# Tuning a minibinder against a DUF362 domain-containing protein

The starting design is a helical minibinder of 66 residues, and modelling finds no convincing way for it to sit on its target, a DUF362 domain-containing protein from Methanobrevibacter sp.

Target sequence: MPRHLVSGLKYLTVMELKKLDFSTQEIGEILEMDRTTVSHFIHGRNLSSNSIDVARVILDLTPQDSFKMIYSLCQNEKLTFTILKYCSNNPKIRIKDSCIGCGVCVEICAMDALKLVDLNSSVDLDSCCGCLLCTDFCPTNSIEILEADGGK

Starting binder: PPPFIEKYGLIYALYQMVIKAIEDGDKKRVKIYKRILKAMYDDADEEEQEMLEILLKMLDDFEDDN

Predicted structure:
């Protein structure tokens, strides 16, 4: 298991959380990391630039490929969600009226962000990581990709 | 959890991505995956390195043919 790539992804996430003024304690709680390890990342010790550079390449893949890679590396849904939430500009989704309630998207979603409500899919945007895997498998093309707002 | 990713682990997911890139003739994606796989190789154990070498050879063979 390539631990240095997971550390590279965690490093990038720590730095994004620090930009948002989270404390080392809060960052450690969010990422389930020791505060000492968080402090080492912030002060730029013990990480190779190559592991960080490759982590950036992984995050620049398509949302689907980025998710597949990060989830496979981390083997952890919460960590995968957190990395994508803070390090990716993934789009949001909306369920169109053409949905037939087949449930394929519910089965595909690793974040459990989709559920069936009255024979239609419903998305919890707070749980959705924007990986877009569900759009690839919807038989009626009823999942609309909403453009990510890049104009922060 | 996604059934296919959890069932087969990282190496099989990488194999599927490599096969897809080669089948599509996607030269850009082949170069990107080579960079990722080489970084994984440096931290892999001996058994993982053997599997990554197979994937890297598939990507090298594609580039030599195209």
């Amino acid at each position: 298991m390539p631990r240095h790539l997971v550390s590279g992804l965690k490093y990038l996430t720590v730095m994004e959380l620090k930009k948002l003024d989270f404390s080392t304690q809060e960052i450690g709680e969010i990422l389930e990391m020791d505060r000492t390890t968080v402090s080492h990342f912030i002060h730029g010790r013990n990480l190779s630039s190559n592991s960080i550079d490759v982590a950036r390449v992984i995050l620049d893949l398509t949302p689907q490929d980025s998710f597949k890679m990060i989830y496979s590396l981390c083997q952890n849904e919460k960590l995968t969600f957190t990395i994508l939430k803070y390090c990716s500009n993934n789009p949001k989704i909306r369920i169109k009226d053409s949905c037939i309630g087949c449930g394929v998207c519910v089965e595909i979603c690793a974040m459990d962000a989709l559920k069936l409500v009255d024979l239609n899919s419903s998305v919890d945007l707070d749980s959705c990581c924007g990986c877009l895997l569900c759009t690839d498998f919807c038989p009626t093309n009823s999942i609309e990709i909403l453009e990510a707002d890049g104009g922060k | 959890p996604p059934p296919f990713i959890e069932k087969y682990g990282l190496i099989y997911a990488l194999y599927q991505m490599v096969i897809k890139a080669i089948e599509d003739g996607d030269k850009k994606r082949v170069k990107i995956y080579k960079r990722i796989l080489k970084a994984m190789y440096d931290d892999a154990d001996e058994e993982e390195q053997e599997m990554l070498e197979i994937l890297l050879k598939m990507l090298d063979d594609f580039e030599d043919d195209n």

All structures and binding effects here are predictions, and none has been measured. Each round mutates the binder and compares the result with the baseline, the best design up to that point.

## Round 1

Q: What does I32→S do in helix 3?

A: It is predicted to improve binding greatly, and becomes the baseline. The binder now settles into a pose, with S32 just grazing target V57 and L61. Serine contributes so little contact that the gain probably comes from removing an obstructive isoleucine.

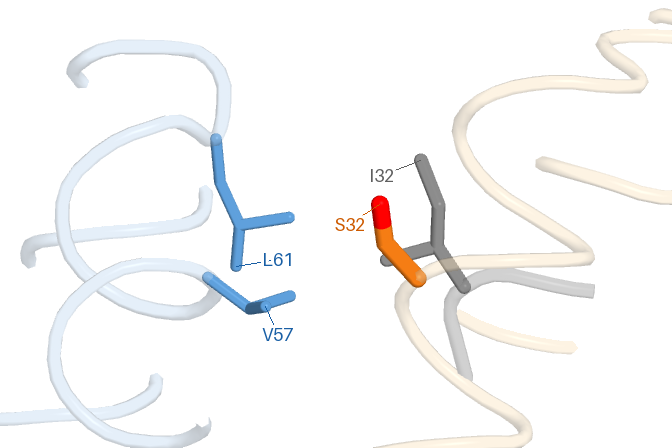
I32→S beside target V57 and L61, with the old side chain gray, the new one orange and target residues blue. Here and below, any dashes link polar atoms that lie close in one sampled model; the text follows the consensus of the predictions, so the two can differ.

## Round 2

Q: How does M17→Y fare in helix 2?

A: It ranks far worse. M17 lies against target D65 and K68, whereas the tyrosine variant has no reliable pose. A broad, rigid ring may not fit where a flexible chain does.

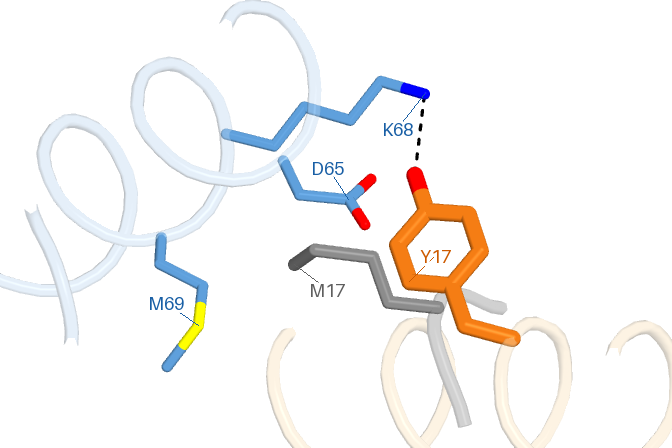
M17→Y with target D65, K68 and M69.

## Round 3

Q: What happens with A39→L in helix 3 and E48→A in helix 4?

A: The pair is predicted to be very harmful. A39 touches target V54 and hydrogen-bonds through its backbone to target H4, while E48 only brushes target M1. With both mutated, the pose becomes uncertain. Crowding by leucine is plausible, though neither change is isolated.

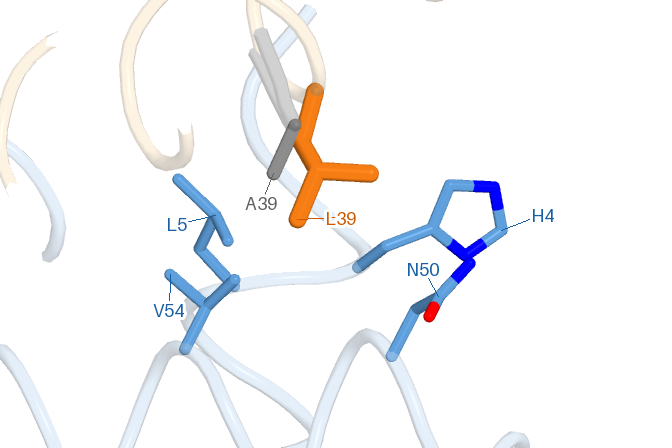
A39→L with target H4, L5, N50 and V54.

## Round 4

Q: And F4→M in helix 1, together with S32→A?

A: This is predicted to be harmless but no help, so the baseline stays. Position 4 trades target K68 for the hydrophobic target residues I108 and F137. A32 skims target V57 and L61 as serine does, suggesting that small size matters more than the hydroxyl.

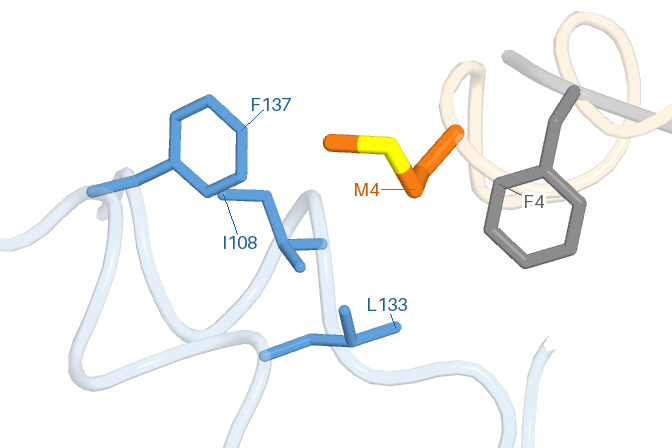
F4→M near target I108, L133 and F137, with the old binder laid onto the new pose.

## Round 5

Q: What is the effect of A39→Q?

A: It is expected to reduce affinity. Glutamine keeps target V54, reaches target L5 and hydrogen-bonds to target N50, and binder M40 also meets that L5. However, the backbone bond to target H4 disappears. A longer side chain may disturb the close approach that alanine allows.

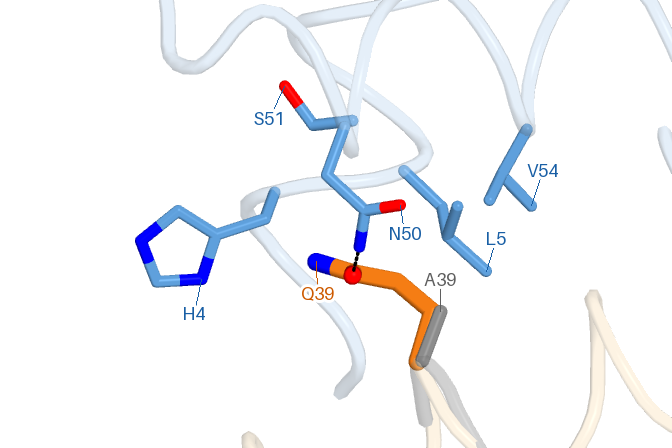
A39→Q with target H4, L5, N50 and V54.

## Round 6

Q: How do I36→Y and D43→Q, both in helix 3, turn out?

A: They are predicted to impair binding severely. In the baseline, I36 nestles among target V54, V57, I58 and M69, and D43 touches target P2 and hydrogen-bonds to target H4. The variant has no dependable pose. Tyrosine may overfill that hydrophobic patch, but D43→Q could share the blame.

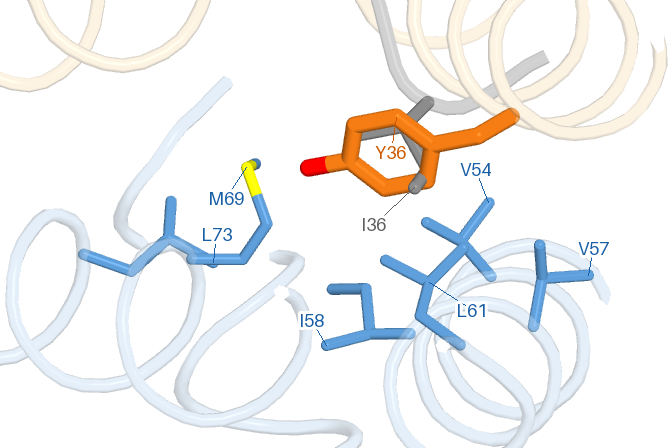
I36→Y among target V54, V57, I58 and M69.

## Round 7

Q: What about I36→V?

A: The design ranks worse. Valine retains target V54, I58 and M69 but no longer reaches target V57. Being one carbon shorter, it probably fills the patch less completely.

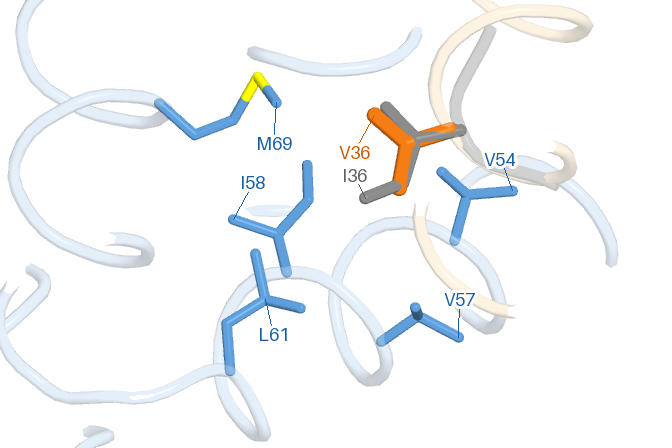
I36→V among target V54, V57, I58 and M69.

## Round 8

Q: What comes of pairing I36→Y with E48→V?

A: Affinity is expected to fall sharply. The model cannot place this binder with confidence, whereas the baseline has I36 in its hydrophobic patch and E48 brushing target M1. I36→Y is shared with round 6, making it the likelier cause, although it is never tested alone.

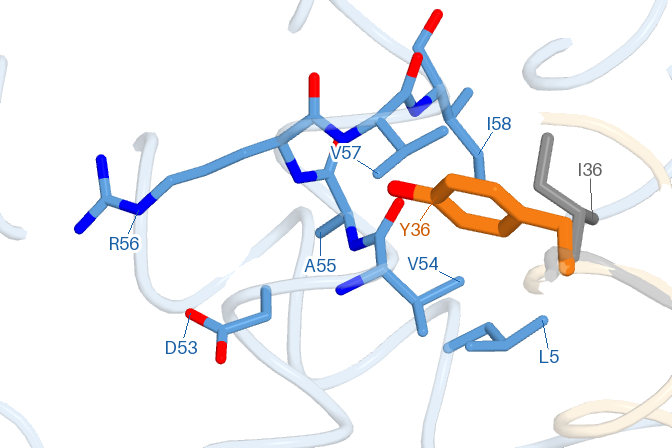
I36→Y near target V54, V57 and I58, with the variant laid onto the earlier design's pose.

## Round 9

Q: How does E48→D compare?

A: It ranks about the same and is not kept. The shorter acid gives up the faint touch on target M1, and binder I36 loses target V54. Position 48 appears peripheral.

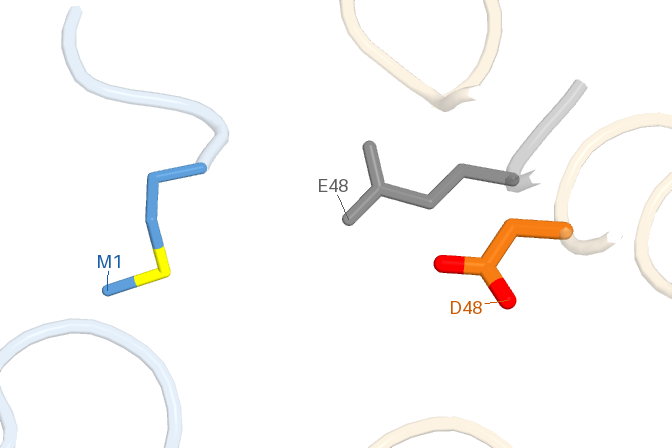
E48→D with target M1.

## Round 10

Q: What follows from L14→M in helix 2 plus Y33→H in helix 3?

A: Together they are predicted to be harmful. Position 14 still meets target M69, now joined by binder L10 and M17. H33 keeps target L61 but loses tyrosine's contact with target M69 and its hydrogen bond to target D65, while I36 slips off target V54. The smaller, more polar ring may cover this surface poorly, though the mutations are not separated.

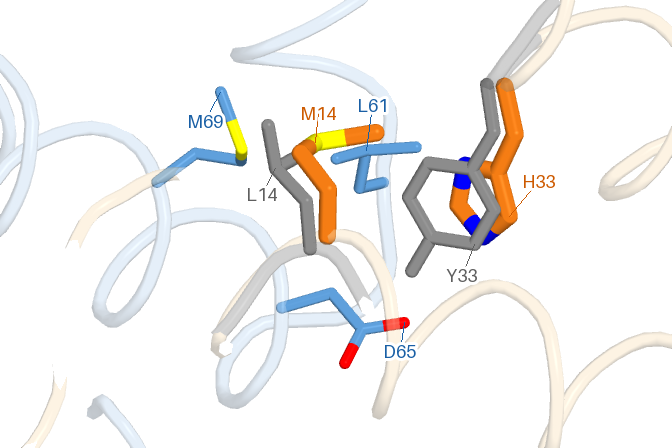
Y33→H and L14→M with target L61, D65 and M69.

## Round 11

Q: What does M17→L do?

A: It is predicted to leave binding about unchanged, and the baseline stands. Leucine rests on target D65 and K68 just as methionine does, and binder M40 picks up target L5. Set against round 2, this suggests a preference for medium-sized aliphatic chains.

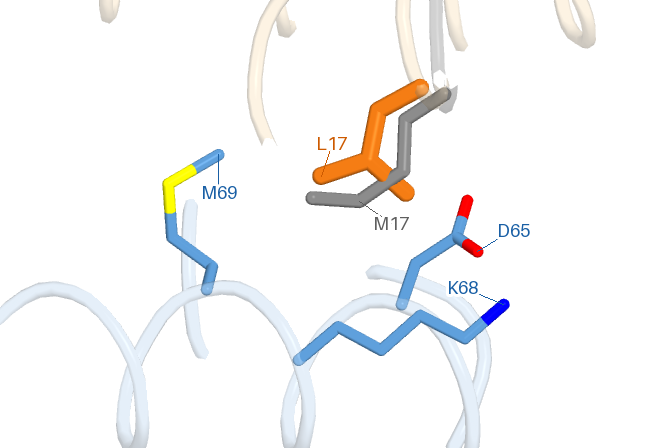
M17→L with target D65, K68 and M69.

## Round 12

Q: How do M40→I and D43→N fare in helix 3?

A: The pair ranks level with the baseline and is set aside. I40 adds target L5 to its contact with target P2. N43 leaves that proline but lies against target H4 and still hydrogen-bonds to it, so this bond seems not to need a charge. Binder F4 gains target L133 and A39 gains target L5, with no net benefit.

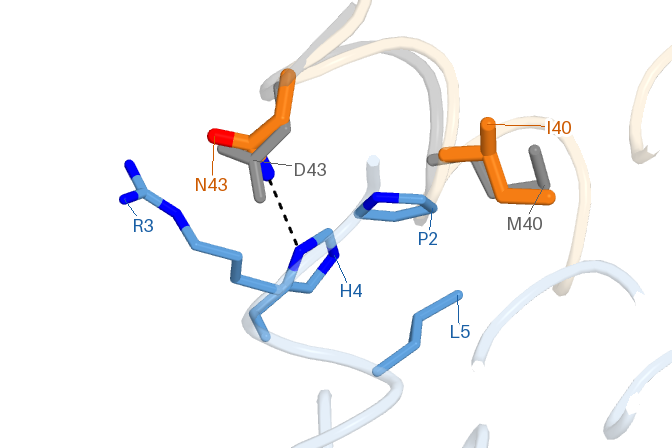
D43→N and M40→I with target P2, R3, H4 and L5.

## Round 13

Q: What results from I5→M in helix 1 with Y33→F?

A: They are predicted to improve binding, and both enter the baseline. M5 lies on target Y71, as isoleucine does. F33 touches target L61 and D65 without tyrosine's hydrogen bond, so that bond looks dispensable. Target M69 loses binder positions 33 and 36 but gains M17. These contacts do not clearly explain the improvement or show which mutation supplies it.

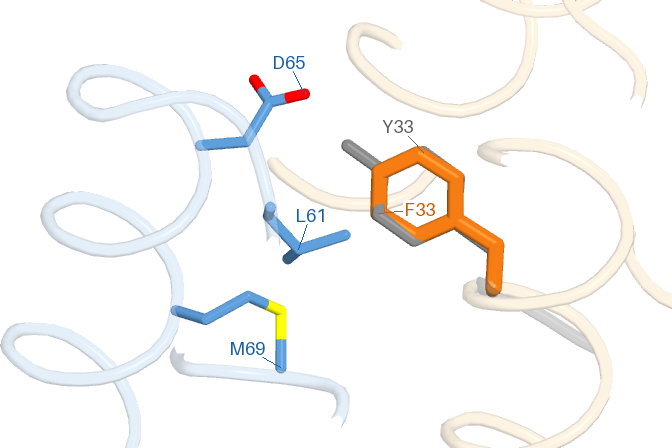
Y33→F with target L61, D65 and M69.

## Round 14

Q: What happens with K28→L in helix 3?

A: It is expected to reduce affinity. K28 forms a salt bridge with target D60, while leucine finds no lasting partner. Losing the charge pair is the likely cost.

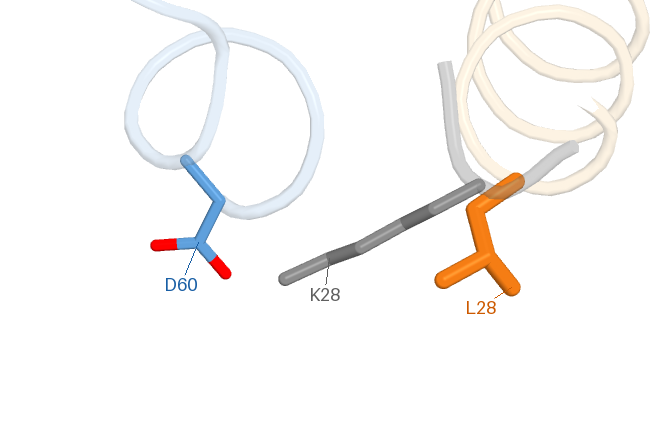
K28→L with target D60.

## Round 15

Q: And A13→N in helix 2, combined with D43→E?

A: The combination is predicted to be helpful and becomes the baseline. Where alanine has no steady contact, N13 hydrogen-bonds to target S72. The longer E43 keeps the bond to target H4, touches target P2 and adds a bond to the backbone of target R3. Binder F33 and I36 regain target M69, and M40 meets target L5. Either new polar link could contribute.

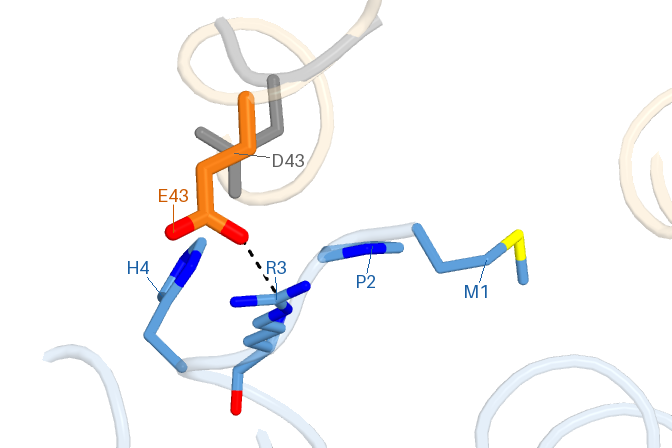
D43→E with target M1, P2, R3 and H4.

## Round 16

Q: How does M5→E turn out?

A: It ranks worse. Methionine leans on target Y71, but glutamate makes no stable contact. Binder F4 also loses target F67 and K68, and L10 loses target M1. The aromatic surface seems to suit a nonpolar partner better than a charged one.

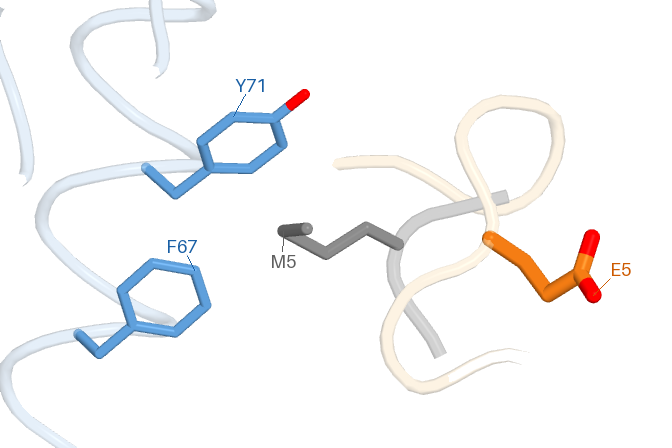
M5→E with target F67 and Y71.

## Round 17

Q: What do P1→G in the opening loop and R35→M in helix 3 do?

A: They are predicted to be harmless, with no gain to carry forward. G1 grazes target E107 as well as the E77 that proline brushes, and position 35 shifts from target V54 to V57. Binder P2 gains target A110, F4 exchanges target F67 and K68 for I108, and L10 leaves target M1. These trades appear to balance.

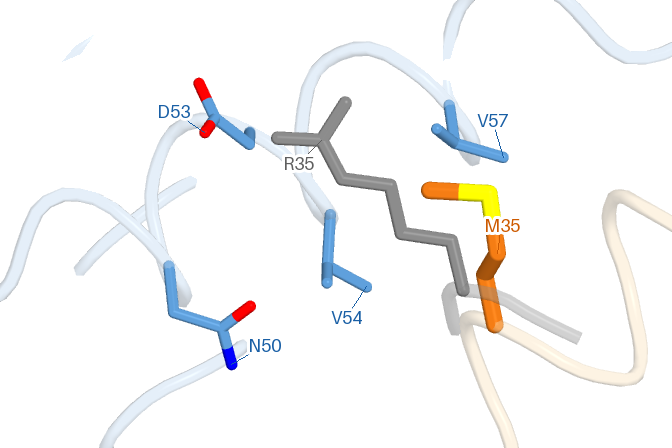
R35→M with target N50, D53, V54 and V57.

## Round 18

Q: What is the effect of N13→Y with S32→G?

A: The pair is predicted to impair binding. Y13 lies against target K68 in place of the hydrogen bond to target S72, and G32 grazes only target V57. Binder L10 gains target M69 and R29 gains target L61, but F33 loses that M69 and F4 loses target F67 and K68. Either the missing bond or glycine's tendency to loosen helices could be responsible.

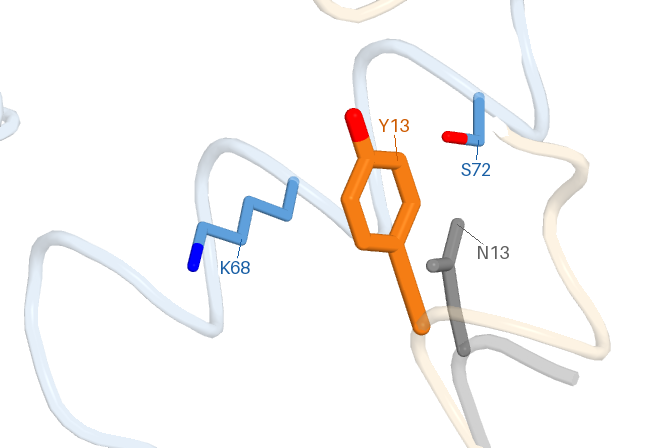
N13→Y with target K68 and S72.

## Round 19

Q: How does M40→I fare on its own?

A: It is expected to enhance affinity and is kept. Methionine spreads over target P2, L5 and L73, while isoleucine touches only L73. Binder E43 gains a hydrogen bond to the backbone of target L5 and binder P2 meets target A110, though F4 loses target F67 and L10 loses target M1. The compact side chain may let E43 settle closer. The lack of gain in round 12, with N43 and an earlier baseline, suggests that context matters.

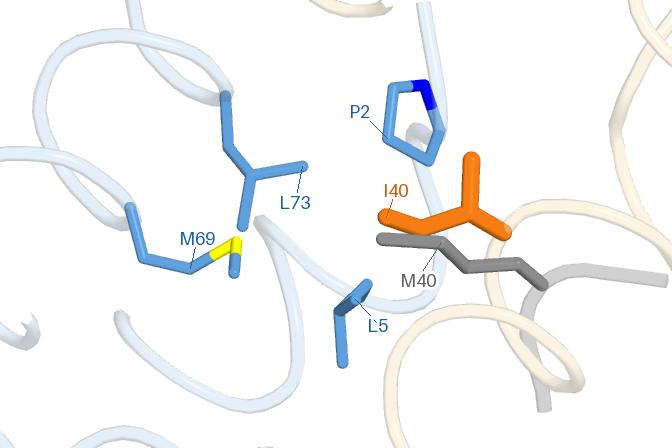
M40→I with target P2, L5, M69 and L73.

## The resulting design

The best design overall carries I5→M, A13→N, I32→S, Y33→F, M40→I and D43→E. It ranks far better than the start and has a confidently predicted interface.

Final binder: PPPFMEKYGLIYNLYQMVIKAIEDGDKKRVKSFKRILKAIYDEADEEEQEMLEILLKMLDDFEDDN

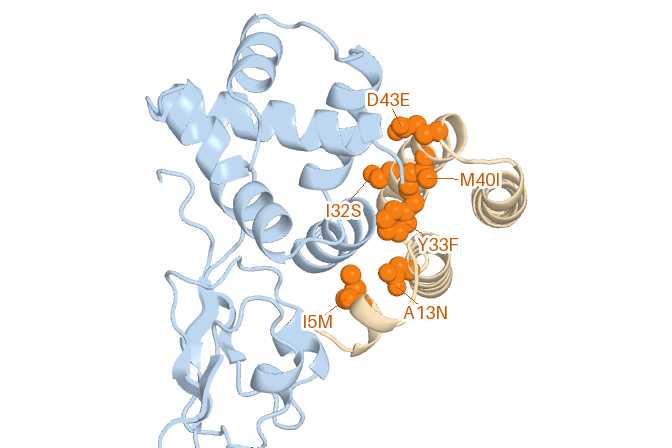
The final complex, with the target pale blue, the binder pale orange and side chains that differ from the start as orange spheres.

## What this target wants

The predictions favor hydrophobic coverage of target V54, V57, I58, L61, M69 and L73. Binder helix 3 supplies it with isoleucine at 36, phenylalanine at 33 and isoleucine at 40, while keeping 32 and 39 small. Helix 2 adds the aliphatic L10, L14 and M17, and a nonpolar residue at 5 covers target Y71.

Around this core, the models favor well-placed polar groups: glutamate at 43 for the backbone of target R3, H4 and L5, and asparagine at 13 for target S72. Binder R29 pairs with target D65 in the final model, and lysine is preferred to leucine at 28.

The predictions argue against bulk at 32 or 39, tyrosine at 17 and probably at 36, shortening 36 to valine, and glutamate at 5.